Shaping a Minibinder for a Bacterial DUF2147 Protein

The target is a bacterial DUF2147 domain-containing protein. The site of interest is a set of strands with many polar and positively charged side chains, next to a hydrophobic turn.

Target sequence: MRHLSTILTAICLMWATSVATEPALGVWKSEPGETGGYIHVEIMPCENNLCGIIIEVVGNDNRSIIGRNIINGMKIKGNGKYNGGTIWAPDTDKTYRSHMTLDEDVLTVSGCVAIILCRGQKWTRLE

Starting minibinder, 94 residues: NIFADFSGYPPERAKVERKLYKLYEILVKNGYSEEDIERTIAEGGIEDLDYFADIFDDPNLSIADLEAMLLRLIEIFAKANPGLKEELEDILNQ

Modelled complex:
Amino acid sequence: MRHLSTILTAICLMWATSVATEPALGVWKSEPGETGGYIHVEIMPCENNLCGIIIEVVGNDNRSIIGRNIINGMKIKGNGKYNGGTIWAPDTDKTYRSHMTLDEDVLTVSGCVAIILCRGQKWTRLE
Amino acid sequence: NIFADFSGYPPERAKVERKLYKLYEILVKNGYSEEDIERTIAEGGIEDLDYFADIFDDPNLSIADLEAMLLRLIEIFAKANPGLKEELEDILNQ
């Protein structure tokens, strides 16, 4: 019984290494909308890229979007830079070409129309 | 309203960004898809479109840098579609 606990502890340590491999991984709070509502997004690996899933909605009753992909196909470029992906805007049902820039616990998430019309939002780390 | 959308512009940069929106509107009115716009920009000598889009979000990008980027874009599309040249160049004379 005492030796089985040691083995289980070693298994748990292996999970910590996957979280440390890419800084944008984790849970992020989106920039609030005009009415103060926002979402939580979990950024996770998907194939060789990053994806984002809505895991919580705050300040609004529309919980039907929980579980939806909001960030798709985001390529890792190094030095806190990510591009070549898409982001879905839940309120307008529009999808944009997307890039992200990470600075410590602030992730600037941007959407662009035809390259030339870009807008950024500041997301803050929760986990 | 649960998510800040990617529309609208900061007031201090709004004049140049309104001209970028005007450029977009002229191109769409004249049959450009978003793919056509992206392809034309790439063929005009901008090799990394994702990097080009990324610099628009640089908080240190000056108004003069934004204006230089606008001029570059207008030159690209005026060369690619000479029939639009006068209308595109009129953007600069706002």
């Amino acid at each position: 019984m005492r030796h089985l606990s040691t083995i289980l502890t070693a298994i748990c340590l292996m999970w910590a290494t996957s979280v440390a491999t890419e800084p944008a991984l984790g849970v992020w709070k989106s920039e609030p909308g005009e009415t103060g509502g926002y979402i939580h997004v979990e950024i996770m690996p998907c194939e060789n890229n990053l994806c984002g899933i809505i895991i919580e909605v705050v300040g609004n009753d529309n919980r039907s979007i929980i579980g939806r992909n909001i960030i798709n196909g985001m390529k890792i470029k190094g030095n806190g830079k990510y591009n070549g992906g898409t982001i879905w805007a839940p309120d307008t049902d529009k999808t944009y070409r997307s890039h992200m820039t990470l600075d410590e616990d602030v992730l600037t998430v941007s959407g662009c129309v035809a390259i030339i019309l870009c807008r950024g939002q500041k997301w803050t780390r929760l986990e | 309203n649960i998510f800040a959308d990617f529309s609208g512009y900061p007031p201090e940069r709004a004049k140049v960004e309104r001209k970028l929106y005007k450029l977009y509107e002229i191109l769409v009115k004249n049959g450009y898809s978003e793919e056509d716009i992206e392809r034309t920009i790439a063929e005009g000598g901008i090799e990394d479109l994702d990097y080009f889009a990324d610099i628009f979000d640089d908080p240190n990008l000056s108004i003069a840098d934004l204006e230089a980027m606008l001029l570059r874009l207008i030159e690209i599309f005026a060369k690619a579609n000479p029939g639009l040249k006068e209308e595109l160049e009129d953007i600069l004379n706002q």

The binder's N-terminal loop starts out lying across the target near Y96, R119 and Q121. Its helices gather around the turn and its flanks, target V113 to L117, while helix 3 also faces target N83, R97 and H99. Every structure and binding change below is computed, and none is an experimental observation. Each mutant is made from the best design so far and compared with it.

What does F3E/D57E do? In the binder's N-terminal loop, F3 nestles among target residues including I39, I70 and W123, while binder D57 hydrogen-bonds to target H99 and S110.

Prediction: binding is about the same, and the starting design stays. E3 only grazes target R119, and the loop loses backbone hydrogen bonds. E57 keeps the aspartate's partners and also reaches the target backbone at R119 and G120. A loss and a gain may cancel, but the pair cannot be separated here.

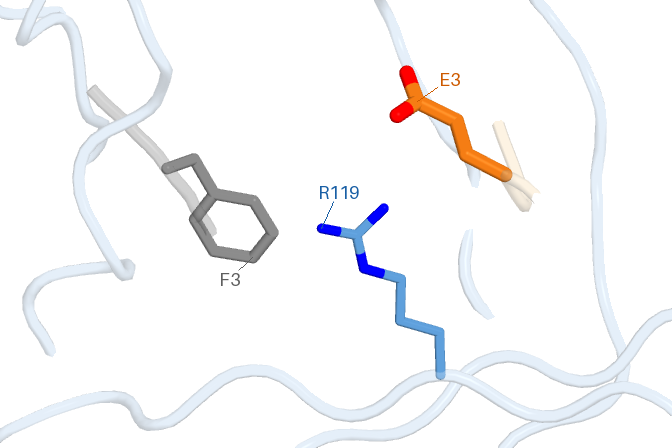
F3E near target R119, with the old binder laid onto the new pose; the old side chain is gray, the new one orange and target residues blue. Here and below, any dashes link polar atoms that lie close in one sampled model; the text counts only contacts that most of the models share.

What follows from F56G? Binder F56, on helix 3, rests against target I116 and C118.

Prediction: there is little change, and F56 stays. Glycine makes only faint contact with C118, which suggests that the ring contributes little here.

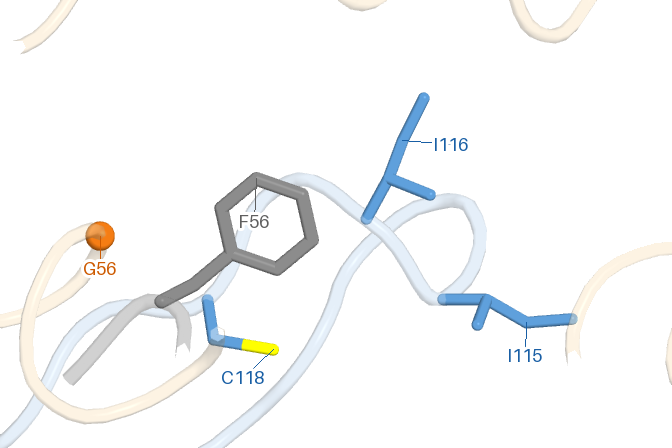
F56G beside target I115, I116 and C118.

How about Y9Q? This binder loop tyrosine leans on target R119.

Prediction: the mutant binds about as well and is set aside. Glutamine hardly reaches R119, so the tyrosine's contact seems dispensable in this design.

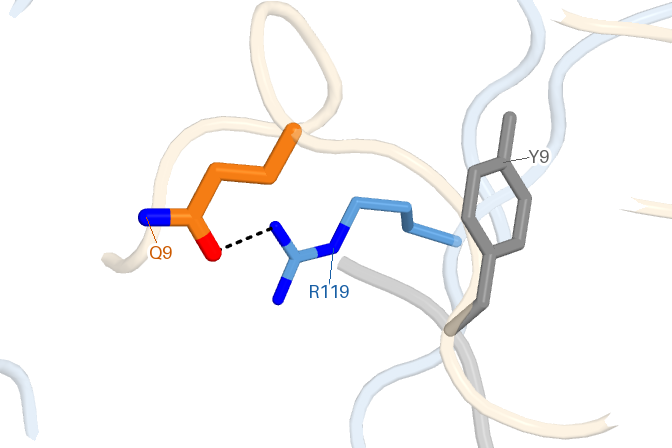
Y9Q near target R119, with the old binder laid onto the new pose.

What would you expect of L20Y? Binder L20, on helix 1, just brushes target I116 and L117.

Prediction: binding stays level, and L20 remains. Tyrosine makes fuller contact with both residues, but binder Y24 loses touch with target V113 and L117. The larger ring may simply redistribute the packing.

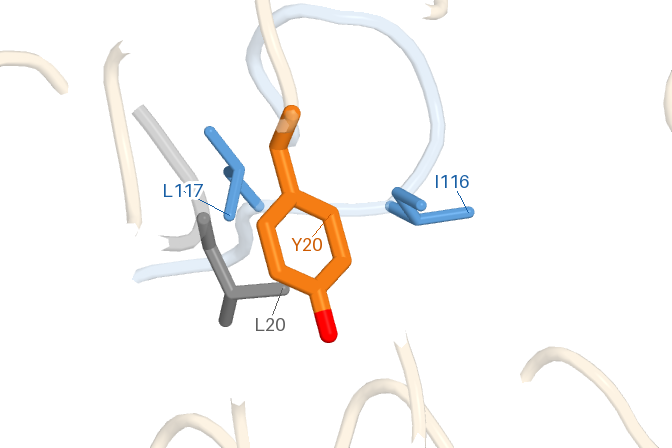
L20Y beside target I116 and L117.

Does F52L make a difference? Binder F52, on helix 3, sits against target I115.

Prediction: binding is essentially unchanged, so the starting design stands. Leucine still meets I115, although binder I41 and A53 no longer do. An aromatic ring appears unnecessary at this position.

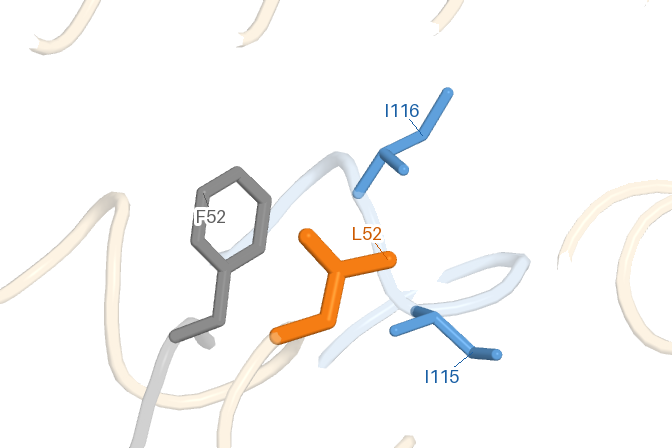
F52L beside target I115 and I116.

What happens with D54Q? Binder D54 points from helix 3 toward the strands and touches target H99.

Prediction: this mutant is predicted to bind far better and becomes the best design so far. Q54 lies against target K81 and H99, and hydrogen-bonds to N83, T101 and the backbone of Y82 and M100. Binder D58 also gains a salt bridge to target K81. Glutamine is longer than aspartate and can donate hydrogen bonds as well as accept them, which probably lets it satisfy this polar patch.

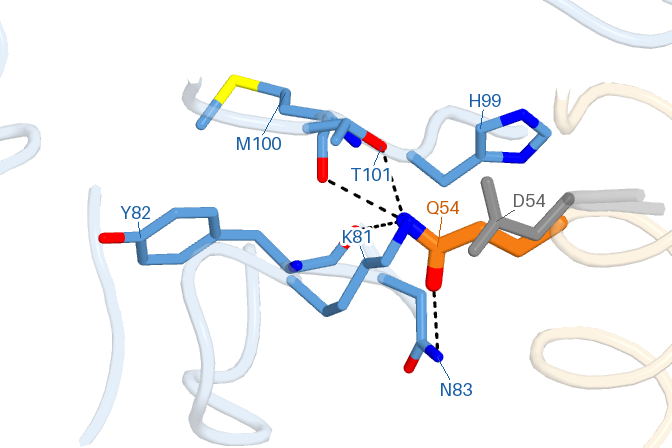
D54Q among target K81, Y82, N83, H99, M100 and T101.

Where does E34D/Y51D lead? Binder E34, on helix 2, now contacts target V113 and A114, while binder Y51, on helix 3, skims target N83.

Prediction: predicted binding is stronger, and both substitutions are carried forward. D34 retains the A114 contact, and D51 forms a salt bridge with target K77 and a hydrogen bond with N83. The charge pairing is a plausible reason, but neither substitution is tested alone.

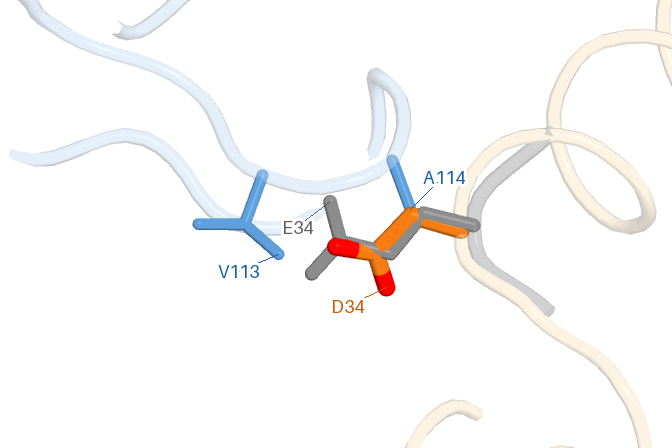
E34D beside target V113 and A114.

What about D50Q? On helix 3, binder D50 touches target N83 and G84 and forms a salt bridge with R97.

Prediction: the mutant is predicted to bind worse, so D50 stays. Glutamine preserves the contacts with N83 and G84, but a neutral amide cannot make the salt bridge, which is the likely cost.

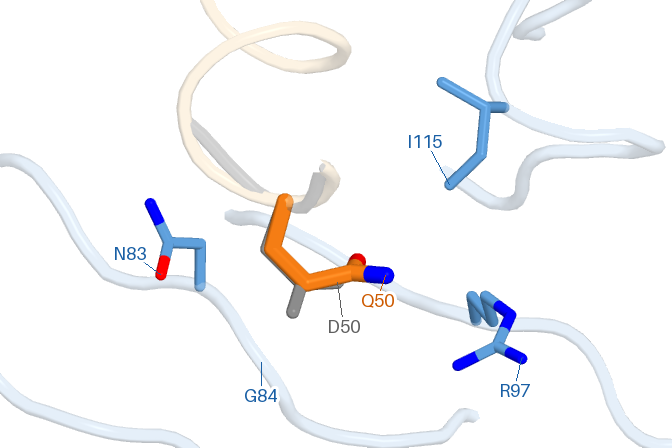
D50Q with target N83, G84, R97 and I115.

And D50H, which replaces the same partner of target R97 with a ring?

Prediction: predicted binding is weaker here too, and the mutant is dropped. Histidine touches target N83, G84 and R97 without forming a salt bridge. Together, the two substitutions suggest that position 50 needs the negative charge and that contact alone is not enough.

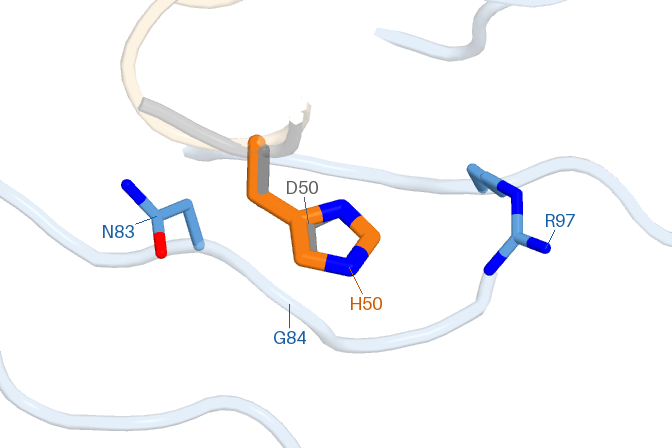
D50H with target N83, G84 and R97.

What comes of A64E? Binder A64, on helix 4, has no lasting contact with the target.

Prediction: there is no appreciable change, and A64 stays. Glutamate does not engage the target either, presumably because the position lies outside the interface.

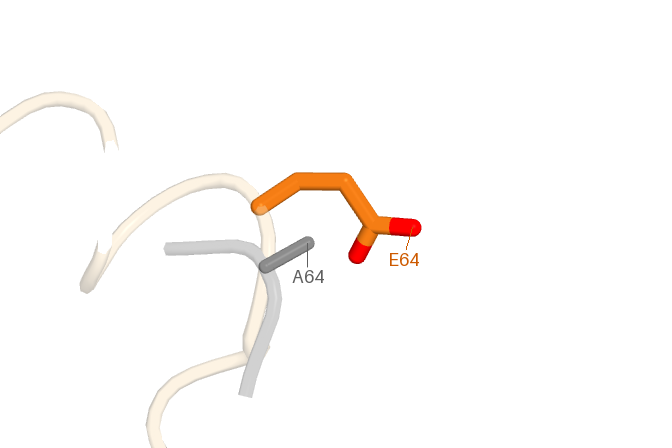
A64E, with no target residue close enough to draw.

How does Q54L fare? Binder Q54 touches target K81 and H99 and hydrogen-bonds to Y82, N83, M100 and T101.

Prediction: with leucine, predicted binding is weaker, and Q54 is kept. L54 still rests on K81 and H99, but its side chain cannot form hydrogen bonds. This supports the idea that the polar end of glutamine matters more than its bulk.

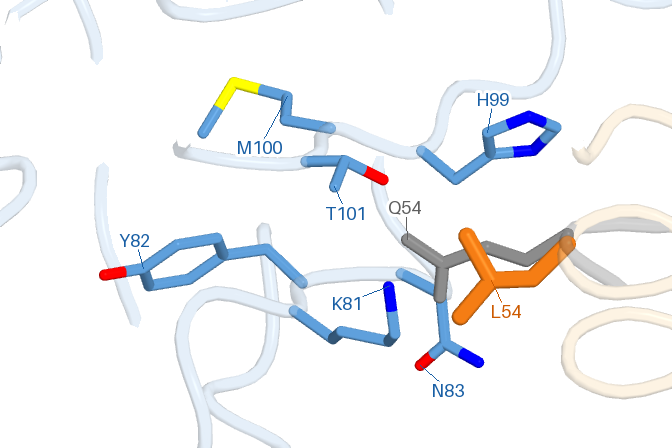
Q54L among target K81, Y82, N83, H99, M100 and T101.

What is the effect of I2R/D5P in the N-terminal loop? At this stage binder I2 only brushes target I39, P90 and D91, and binder D5 grazes target E31.

Prediction: binding is much the same, and neither substitution is kept. Neither R2 nor P5 holds a stable contact with the target, and there was probably little to lose.

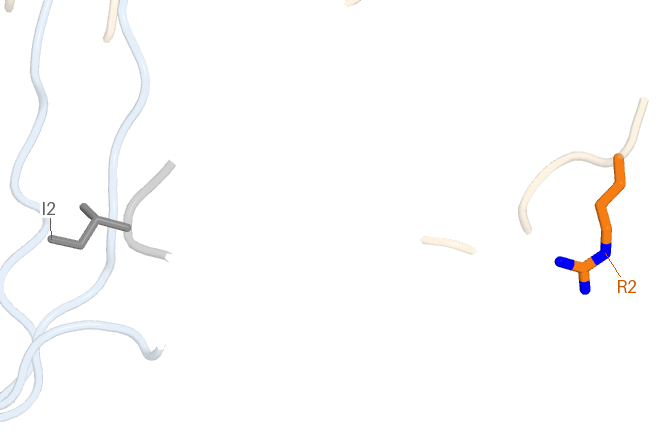
I2R, with the old binder laid onto the new pose and no target residue close enough to draw.

What would F56K do? In the best design so far, binder F56, at the end of helix 3, no longer has a consistent target contact.

Prediction: the lysine mutant is predicted to bind better and is carried forward. K56 lies along target I116 and hydrogen-bonds to the backbone of I115 and I116. Even a hydrophobic turn has polar backbone groups, and lysine's greasy stem and donor tip seem to suit that mixture. The binder also shifts, bringing its I2 to target R119 and its F3 to target V113, so the gain may not be purely local.

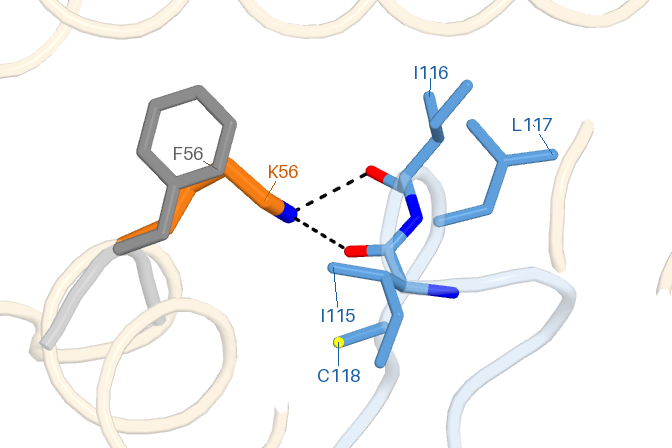
F56K beside target I115, I116, L117 and C118.

How would you call E38L? Binder E38, on helix 2, contacts target A114 and I115 and forms a salt bridge with R97.

Prediction: predicted binding is weaker, so E38 remains. Leucine keeps the hydrophobic contacts but gives up R97, and the N-terminal loop loses backbone hydrogen bonds to target R119. As at binder position 50, removing an acidic partner of R97 is the likely problem.

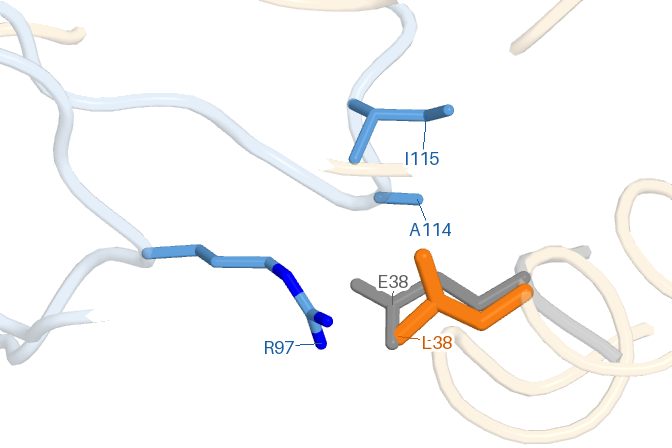
E38L with target R97, A114 and I115.

What does I2Y/F52I bring? Binder I2 now rests on target R119 and hydrogen-bonds to it through its own backbone, while binder F52 touches target I115.

Prediction: this mutant is predicted to bind far worse and is discarded. Y2 still touches R119 but lacks the hydrogen bond, and I52 loses I115. Binder D48 also loses a salt bridge to target K77, and binder K56 its bond to the I115 backbone. Leucine is tolerated at position 52 in the starting design, so isoleucine's branching near the backbone may fit the helix poorly, but either substitution could be responsible.

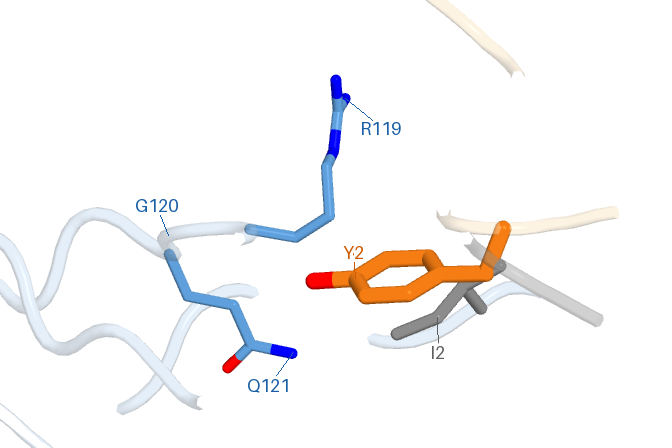
I2Y near target R119, G120 and Q121.

What about L49W? Binder L49, on helix 3, sits against target I115.

Prediction: predicted binding is far weaker, and L49 stays. Tryptophan touches both I115 and I116, but the binder moves, and its I2 leaves target R119 while its F3 leaves target Y96. The ring may be too bulky for the previous arrangement, gaining a local contact at the expense of the overall fit.

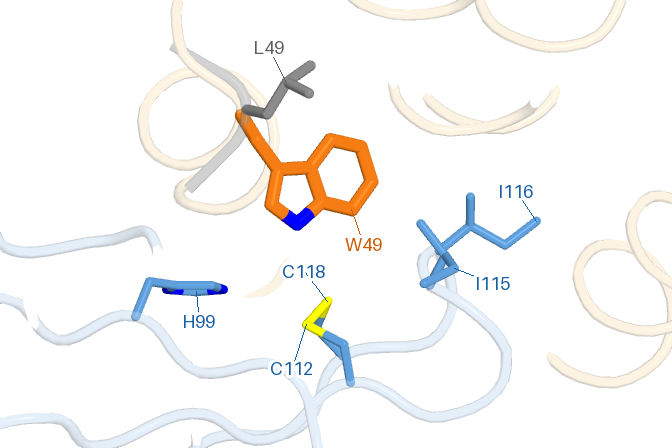
L49W with target H99, C112, I115, I116 and C118, the old binder laid onto the new pose.

Which way does K56L go? Binder K56 touches target I116 and hydrogen-bonds to the backbone of the turn.

Prediction: the mutant is predicted to bind worse, so K56 is retained. Leucine keeps the I116 contact without the hydrogen bonds, and the pose changes, taking binder I2 away from target R119. Since phenylalanine and glycine fare alike here in the starting design, lysine's advantage probably lies in its amino group.

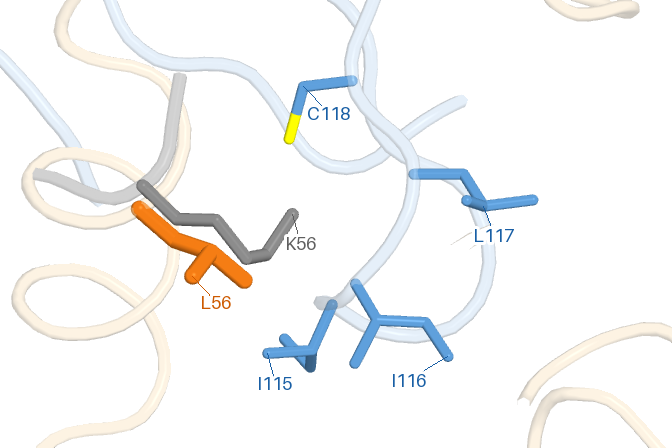
K56L beside target I115, I116, L117 and C118.

What happens with Q54H? Binder Q54 hydrogen-bonds to target N83 and T101 and to the backbone of Y82 and M100.

Prediction: binding is about equal, and Q54 stays. Histidine keeps the bonds to N83, T101 and M100, though not to Y82, and binder D51 loses its links to target K77 and N83. Like glutamine, histidine can both donate and accept hydrogen bonds, which may explain why it serves where aspartate and leucine fall short.

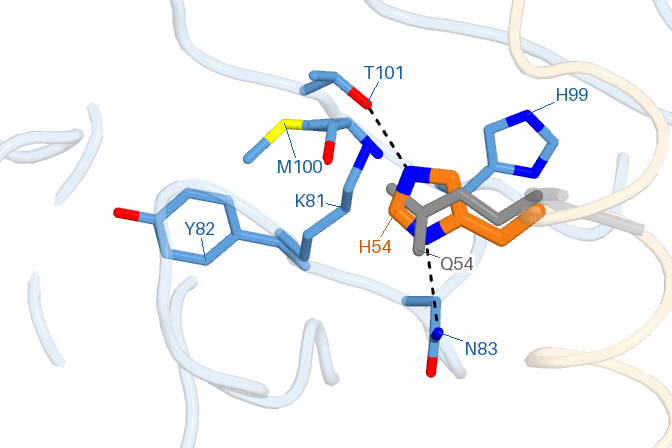
Q54H among target K81, Y82, N83, H99, M100 and T101.

The best design overall is E34D/Y51D/D54Q/F56K. It is predicted to bind far better than the starting design, and its interface is modelled with confidence.

Final sequence: NIFADFSGYPPERAKVERKLYKLYEILVKNGYSDEDIERTIAEGGIEDLDDFAQIKDDPNLSIADLEAMLLRLIEIFAKANPGLKEELEDILNQ

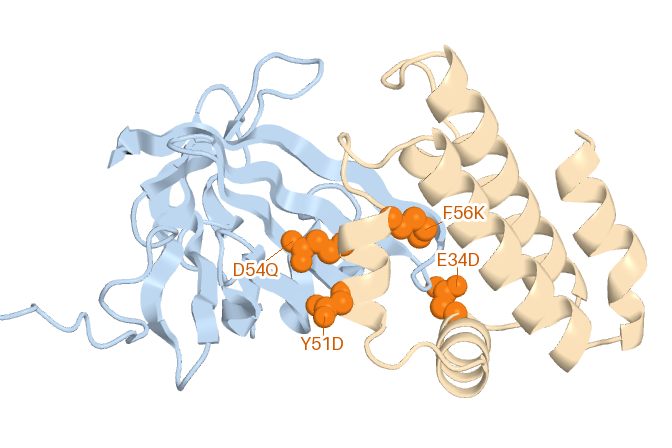
The final complex, with the target pale blue, the binder pale orange and the side chains that differ from the start as orange spheres.

So what does this target want from a binder? Facing the strands, the predictions favor a side chain at binder position 54 that can donate and accept hydrogen bonds, either glutamine or histidine. They favor acidic residues at binder positions 38 and 50, paired with target R97. Binder D51 toward target K77 and binder D57 toward target H99 and S110 extend this polar face, although their separate contributions are uncertain.

Around target V113 to L117, the favored design places hydrophobic side chains, including binder L20, Y24, I37, I41, L49 and F52, with lysine at position 56 to reach the turn's backbone. Its N-terminal loop lies along target R119, but that loop's contacts vary between mutants and are a less certain guide.

The predictions argue against removing the acidic partners of target R97, putting leucine at binder position 54 or 56, enlarging binder L49 to tryptophan, or combining I2Y with F52I. They favor covering the hydrophobic turn without crowding it, while giving the nearby charges and backbone groups polar partners.